The binder covers a patch of beta strands and neighbouring loops on a bacterial DUF6265 domain-containing protein, a surface that mixes aliphatic and aromatic side chains with scattered charges. The binder itself is a helical miniprotein of 94 residues. All structures and binding outcomes described here are computed predictions, not measurements.

Target sequence: MSNSATLPTQTVDQLKWLTGHWQGTYEGNPATETWANAHNNTLIGTFQCTSSRGVRYVELLRIFPEDDQLKLTILHLKEDLSSVLPTEISLEFKITEITASSFTALSPDPEFPNTMVYNIQGDKITGYTLIDDHRRDFYLTAFEPNP

Starting binder sequence: DEEIFADLDALISDPDRLTADSATEELEKVVEQADPDFDVHGFASRAAAALQALEAKGIVPPSKTERFKRRVASSLRRGITPQEILELFLEALS

Predicted complex (target, then binder):
Amino acid sequence: MSNSATLPTQTVDQLKWLTGHWQGTYEGNPATETWANAHNNTLIGTFQCTSSRGVRYVELLRIFPEDDQLKLTILHLKEDLSSVLPTEISLEFKITEITASSFTALSPDPEFPNTMVYNIQGDKITGYTLIDDHRRDFYLTAFEPNP
Amino acid sequence: DEEIFADLDALISDPDRLTADSATEELEKVVEQADPDFDVHGFASRAAAALQALEAKGIVPPSKTERFKRRVASSLRRGITPQEILELFLEALS
């Protein structure tokens, strides 16, 4: 039977490596990111970044299928979970490439050309955001919750 | 941090005082006082609130307010600076 490697449909099963608990840095600040196991073909993640004064901000992330592609949406929140900006303003990305160890997400809006890239190697995720040619790298390592 | 925003918060809450010029002046004062631990998210929220209040007065069109909010939101993860927020605010007024 055909082992078509060109299937156009993206699924969250291709991103199983993303689930779990991750810790590291973003712009030199301590950061954590957690992705729950897929439920209803949807991945839900959280990200937080802290400073010496506590939590700086939180993100709620969602990867889900739409029109045979995966979408990534991000909502930025304050530490009390109110929106930094009105809640109707969320970042939306199309996942344009998935490999066994990576994905790339692009904003479809040419006025806001944002790229996010995640790569996994072993127990490490490296990635970056690229916004207006300004690149920011993040480095995460898998960890187990404290007993 | 709340103290650095006190005059700006008072202005946003007072429609009789709020103008493009007075909002710009108060935002500029906050930027001048910002330090490395500055609450950039709190400033972004207040700049958006100021634009929304100016929009309610018919001074700023809704499309400019929406563009400001989308641009700021897209830049939060890269570490948008107070000066960049001010520049986007000024673009919304132009």

At the outset, most contacts come from the binder's helix 4, with helix 3 alongside. Each round edits the template, meaning the best design so far, and is judged against it.

The first round changes leucine 76 to asparagine, in helix 4, where the leucine rests against the target's His76 and Val84. The variant's predicted affinity comes out far behind the template's. It has no reliable bound structure to inspect, but a small polar amide is probably a poor substitute for a hydrophobic contact.

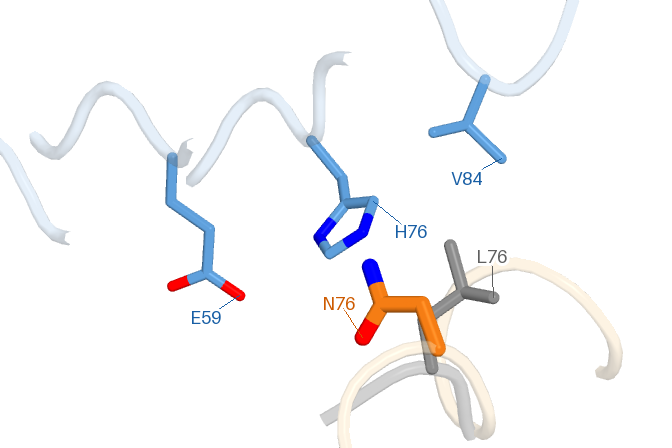
Leucine 76 to asparagine near the target's Glu59, His76 and Val84, with the old side chain gray, the new one orange and target residues blue. Throughout, dashed lines are the polar contacts of just the one model drawn; the text goes by what most predictions agree on, which may be fewer bonds.

The second round pairs glutamate 66 to aspartate with arginine 78 to aspartate, both in helix 4. Glu66 grazes the target's Ile89, while Arg78 lies against Ile131 and His134 and forms a backbone hydrogen bond with Arg136. With these edits, the binder ends up with better predicted binding, and both enter the template. Asp66 still only grazes Ile89, but Asp78 forms a salt bridge with the target's Arg136. That charge pairing is a plausible cause, although neither edit is tested alone.

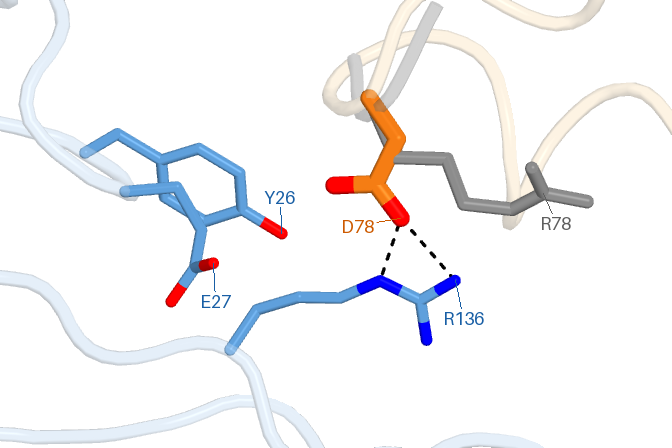
Arginine 78 to aspartate near the target's Tyr26, Glu27 and Arg136, with the old binder laid onto the new pose.

Next comes glutamine 52 to phenylalanine, at a helix 3 position that just reaches the target's Pro86. Bearing this substitution, the binder is expected to bind less strongly. The ring does settle against Pro86, while the binder's His41 trades the target's Tyr57 for Val55. These contacts do not explain the loss.

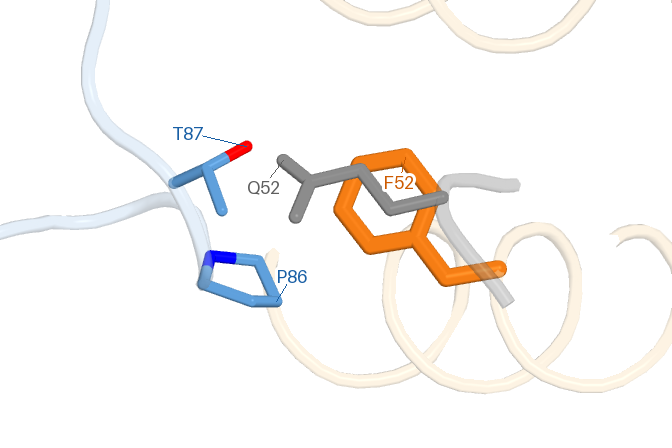
Glutamine 52 to phenylalanine beside the target's Pro86 and Thr87.

Round four changes valine 72 to alanine in helix 4, where the valine only brushes the target's Leu85. The binder with this edit falls far short of the template in predicted binding and cannot be placed on the target with confidence. With so little direct contact to lose, the valine may matter mainly by supporting the binder's own fold.

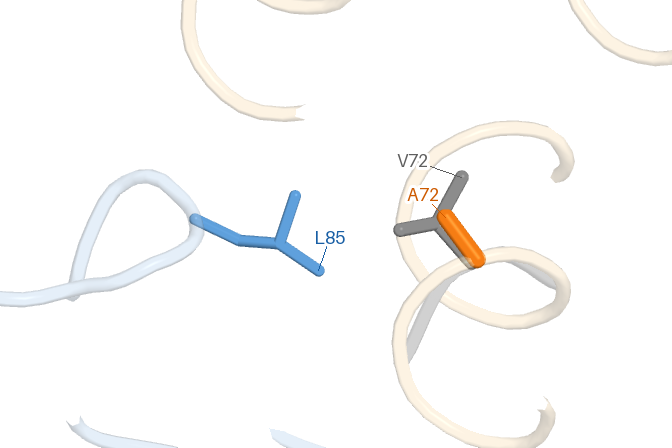
Valine 72 to alanine near the target's Leu85.

Round five changes alanine 44 to glutamine in helix 3, in faint contact with the target's Val84 and Leu85. Computed affinity comes out far behind the template's, again without a dependable complex. There may be no room for a longer, polar side chain so close to this hydrophobic loop.

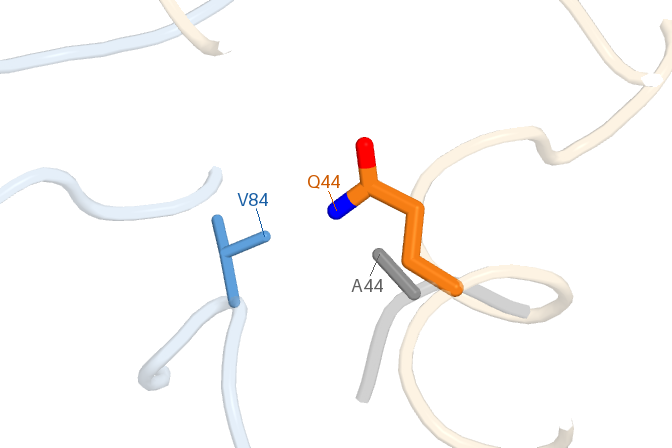
Alanine 44 to glutamine near the target's Val84.

Round six tries arginine 77 to lysine in helix 4. The arginine lies among the target's Tyr26, Phe47 and Tyr57 and forms a salt bridge with Glu59. The binder ends up binding worse in the prediction. Lysine keeps the salt bridge but loses Phe47, suggesting that arginine's broad, flat guanidinium group suits this aromatic pocket better than charge alone does.

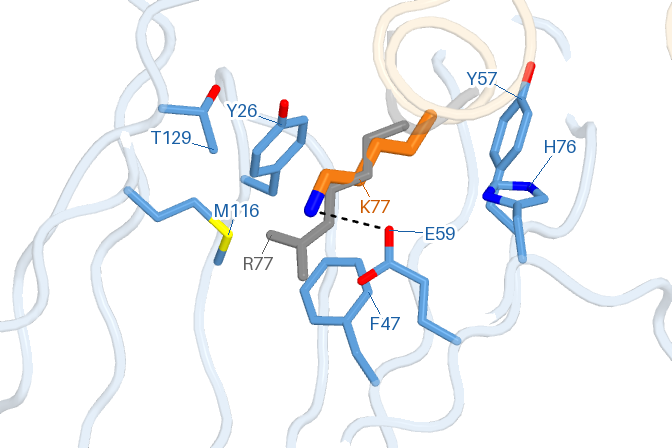
Arginine 77 to lysine among the target's Tyr26, Phe47, Tyr57 and Glu59.

Round seven changes leucine 76 to proline. In the current template, this leucine touches the target's Tyr57, His76 and Val84. So substituted, the binder is predicted to bind far less strongly, and no trustworthy pose emerges. Proline lacks a backbone amide hydrogen, so it probably distorts helix 4 as well as giving up leucine's reach.

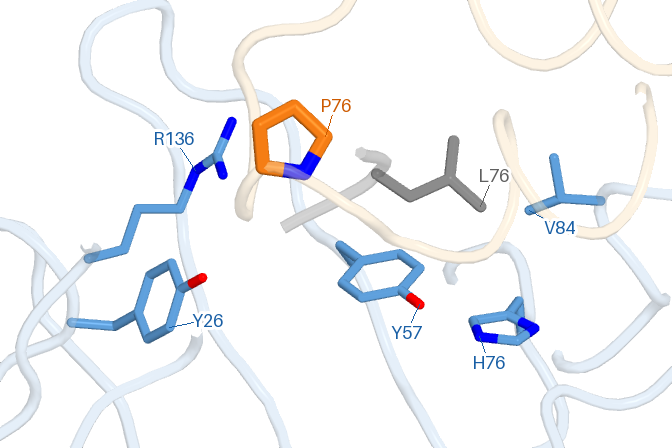
Leucine 76 to proline near the target's Tyr57, His76 and Val84, with the variant laid onto the earlier design's pose.

Round eight changes alanine 73 to isoleucine in helix 4, where the alanine meets the target's His76 and Leu91. The edited binder is predicted to outbind the template and takes its place. Ile73 keeps those partners and adds Val84, Leu85 and Ile89. It appears to fill a hydrophobic hollow that alanine leaves partly empty.

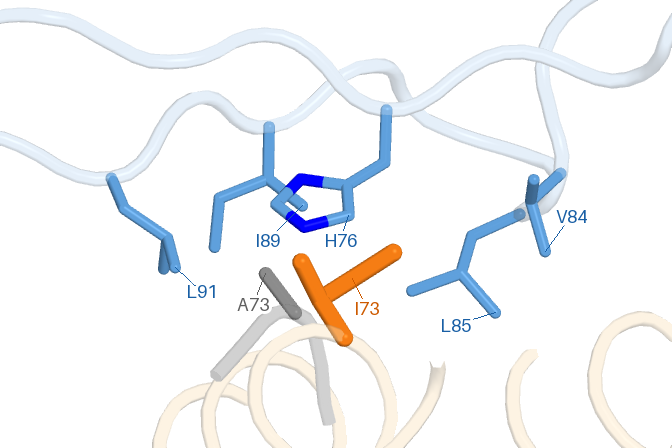
Alanine 73 to isoleucine among the target's His76, Val84, Leu85, Ile89 and Leu91.

Round nine applies arginine 77 to lysine to this new template. Here the arginine contacts the target's Tyr26, Phe47 and Cys49, with a backbone hydrogen bond to Tyr57 and the salt bridge to Glu59. The variant's modelled affinity comes out behind. This time lysine touches all those residues, Phe47 included, so losing that contact cannot be the general explanation. The shape and hydrogen bonding of the guanidinium group remain a likelier one.

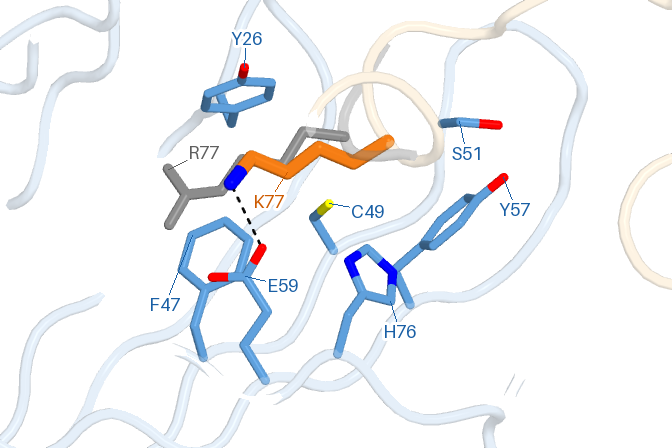
Arginine 77 to lysine near the target's Tyr26, Phe47, Cys49, Tyr57 and Glu59.

Round ten combines threonine 24 to alanine with aspartate 78 to arginine. Thr24, in helix 2, has no lasting contact with the target, whereas Asp78 pairs with its Arg136. The binder ends up with worse predicted binding. Ala24 stays clear of the target. Arg78 regains Ile131 and His134 and forms a salt bridge with Asp132, but it also brings positive charge close to Arg136. Repulsion may outweigh the added contacts, though the helix 2 edit could contribute.

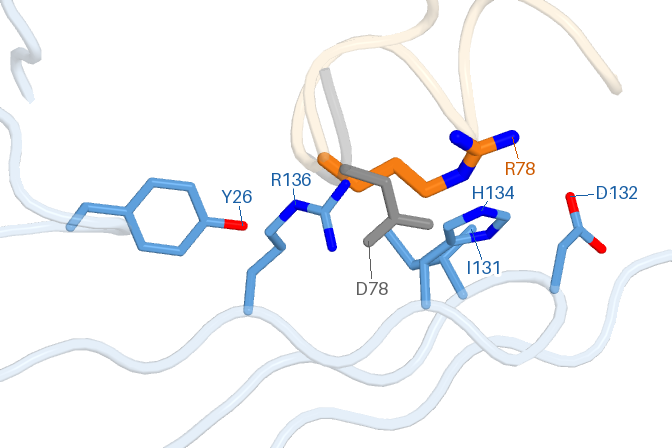
Aspartate 78 to arginine near the target's Ile131, Asp132, His134 and Arg136, with the old binder laid onto the new pose.

Round eleven changes isoleucine 73 to valine, in the hollow lined by the target's His76, Val84, Leu85, Ile89 and Leu91. Bearing valine, the binder is expected to bind with about unchanged strength, so the template keeps isoleucine. Val73 loses Val84 but retains the rest and makes a backbone hydrogen bond with His76. Either branched hydrophobic residue seems to fill the space adequately.

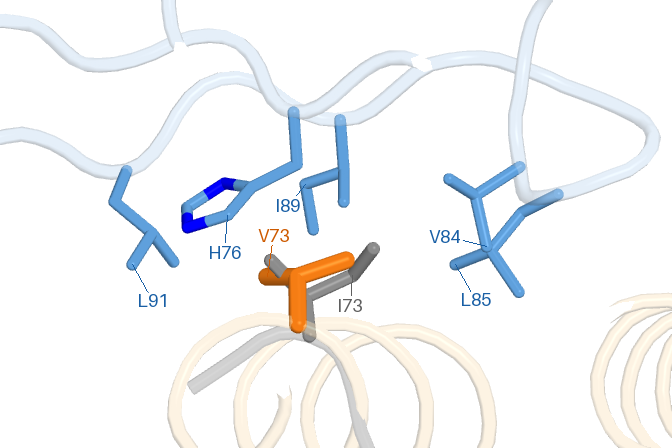
Isoleucine 73 to valine among the target's His76, Val84, Leu85, Ile89 and Leu91.

Round twelve changes leucine 76 to tyrosine, at the site facing the target's Tyr57, His76 and Val84. This binder outbinds the template in the prediction, and the edit is carried forward. Tyr76 keeps those contacts and extends to Val55, while the binder's His41 gains a hydrogen bond to the backbone of the target's Arg56. The ring probably covers more of the surface, which fits the poor showing of the smaller asparagine and proline.

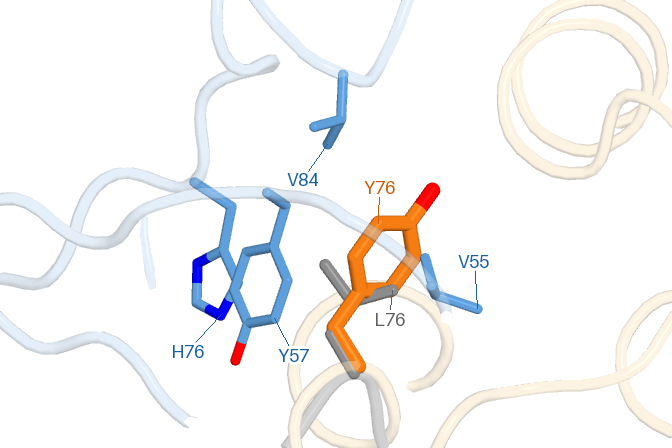
Leucine 76 to tyrosine against the target's Val55, Tyr57, His76 and Val84.

Round thirteen changes serine 45 to glycine in helix 3, where the serine skims the target's Val84, Leu85 and Pro86. Predicted affinity comes out far behind the template's. Glycine skims the same residues, so the contacts offer no explanation. Its flexibility may destabilize the helix.

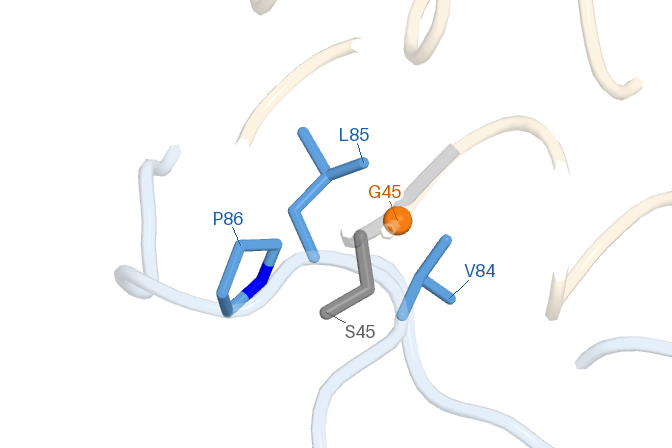
Serine 45 to glycine beside the target's Val84, Leu85 and Pro86.

Round fourteen changes arginine 70 to lysine in helix 4. The arginine lies across the target's Ile89, Leu91 and Phe112 and hydrogen bonds to the backbone of Ser90. The binder ends up binding better by prediction and becomes the template. Lys70 keeps the hydrophobic contacts and exchanges the hydrogen bond for a salt bridge with Asp109. The slimmer side chain seems to place its charge more usefully here.

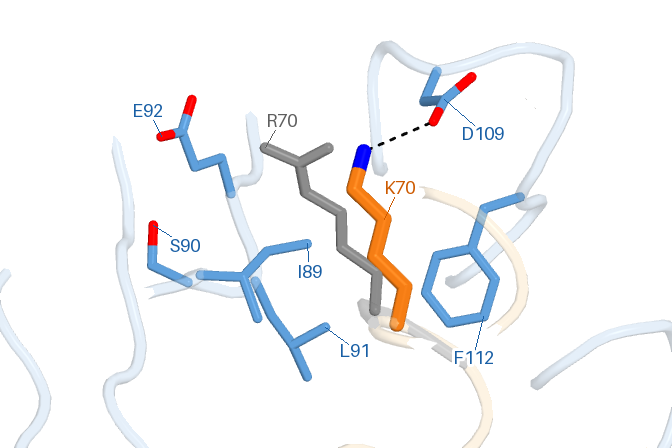
Arginine 70 to lysine near the target's Ile89, Ser90, Leu91, Asp109 and Phe112.

Round fifteen changes isoleucine 73 to asparagine. The isoleucine now touches the target's His76, Leu85, Ile89 and Leu91, with a backbone hydrogen bond to His76. Bearing asparagine, the binder is modelled as binding far less strongly. Asn73 adds a hydrogen bond to His76 but loses Leu85 and Leu91. That bond probably cannot repay the cost of burying an amide in a greasy hollow.

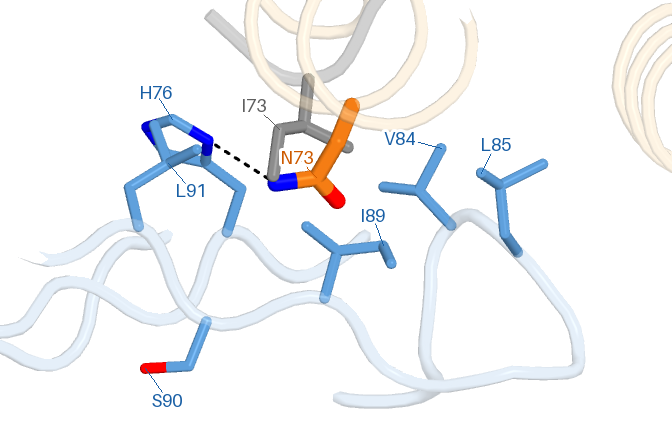
Isoleucine 73 to asparagine near the target's His76, Leu85, Ile89 and Leu91.

Round sixteen joins tyrosine 76 to leucine with aspartate 78 to arginine. Tyr76 covers the target's Val55, Tyr57 and Val84, while Asp78 pairs with Arg136 and makes a backbone hydrogen bond with Arg53. The double variant underperforms the template by a wide predicted margin. Leu76 reaches only the target's His76 and Val84, and Arg78 again sets like charge beside Arg136. Both changes plausibly hurt, but their shares cannot be separated.

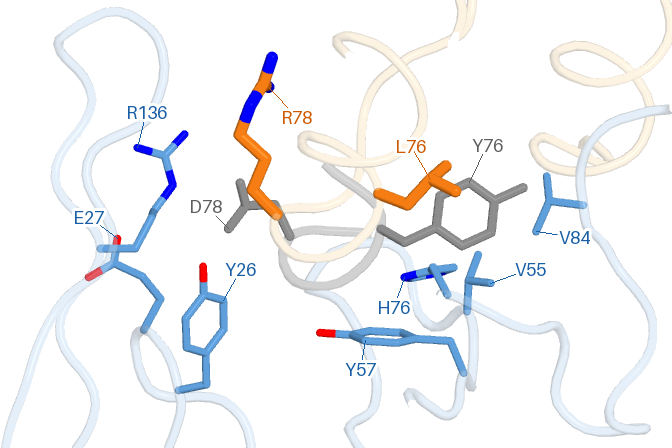
Tyrosine 76 to leucine and aspartate 78 to arginine near the target's Val55, Tyr57, His76, Val84 and Arg136.

Round seventeen combines glutamine 52 to leucine with lysine 70 to arginine. Gln52 lightly touches the target's Pro86 and Thr87, and Lys70 spans Ile89, Leu91 and Phe112 while pairing with Asp109. Computed affinity comes out far behind the template's. Leu52 leans on Pro86, and Arg70 keeps Ile89 and the salt bridge but loses Leu91 and Phe112. Lysine's advantage may therefore involve fit as well as charge, although the edit at 52 could share the blame.

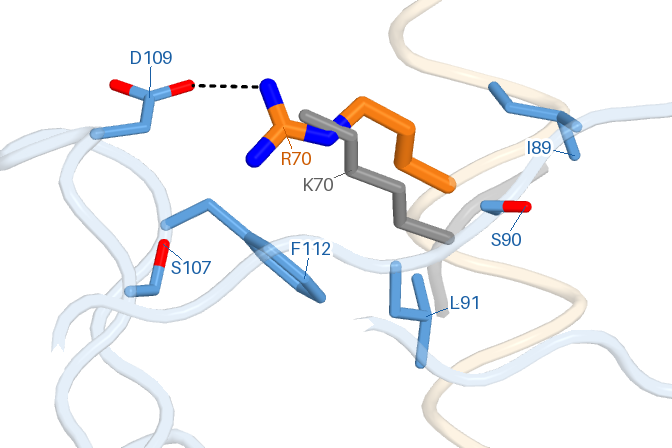
Lysine 70 to arginine near the target's Ile89, Leu91, Asp109 and Phe112.

Round eighteen changes histidine 41 to leucine in helix 3. The histidine contacts the target's Val55, Lys78 and Val84 and hydrogen bonds to the backbone of Arg56. The binder ends up with far worse predicted binding. Leu41 keeps Lys78 and Val84 but loses Val55 and the hydrogen bond, which suggests that this site needs a polar group as well as bulk.

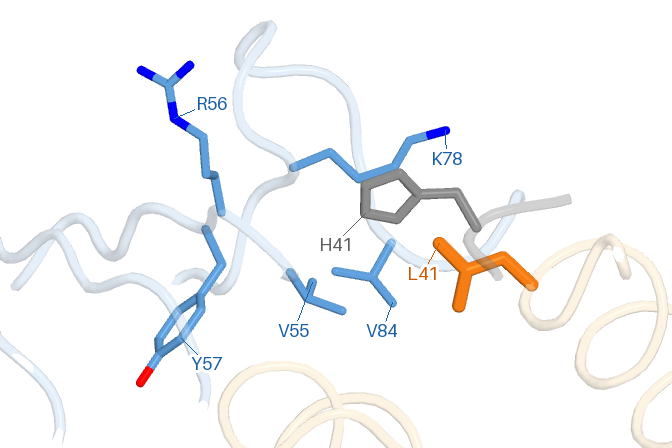
Histidine 41 to leucine near the target's Val55, Arg56, Lys78 and Val84.

The best design overall is the template from round fourteen. It carries glutamate 66 to aspartate, arginine 70 to lysine, alanine 73 to isoleucine, leucine 76 to tyrosine and arginine 78 to aspartate. It is predicted to bind far better than the starting binder, with a confidently modelled interface.

Final binder sequence: DEEIFADLDALISDPDRLTADSATEELEKVVEQADPDFDVHGFASRAAAALQALEAKGIVPPSKTDRFKKRVISSYRDGITPQEILELFLEALS

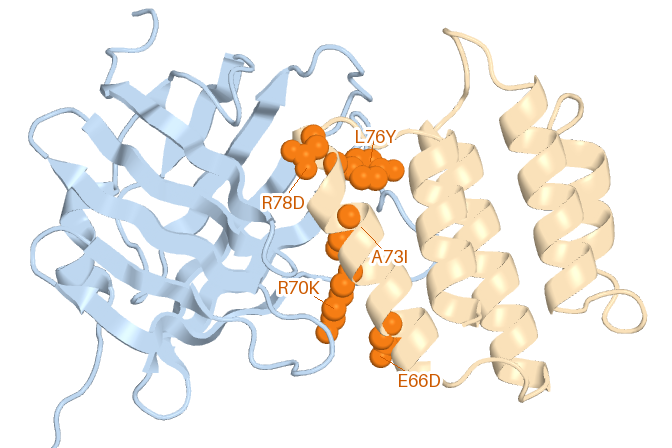
The whole final complex, with the target pale blue, the binder pale orange and side chains that differ from the start shown as orange spheres.

Against this target, the predictions favor an interface carried by helix 4, with a hydrophobic centre flanked by matched charges. Binder position 73 does best with isoleucine or valine against the target's Leu85, Ile89 and Leu91, and position 76 with tyrosine across Val55, Tyr57 and Val84. Lysine is preferred at 70, near the target's Asp109, but arginine at 77, among the aromatic residues by Glu59, so the two are not interchangeable. Aspartate at 78, opposite the target's Arg136, also appears favored, though it was only ever changed alongside another position. On helix 3, histidine at 41 supplies both close contact and a backbone-directed hydrogen bond.

The predictions argue against asparagine at binder positions 73 and 76, proline at 76, and probably positive charge at 78 or hydrophobic bulk at 52. They also favor retaining the binder's Ala44, Ser45 and Val72: each makes only slight contact with the target, yet the replacement tried at each sharply lowers predicted binding.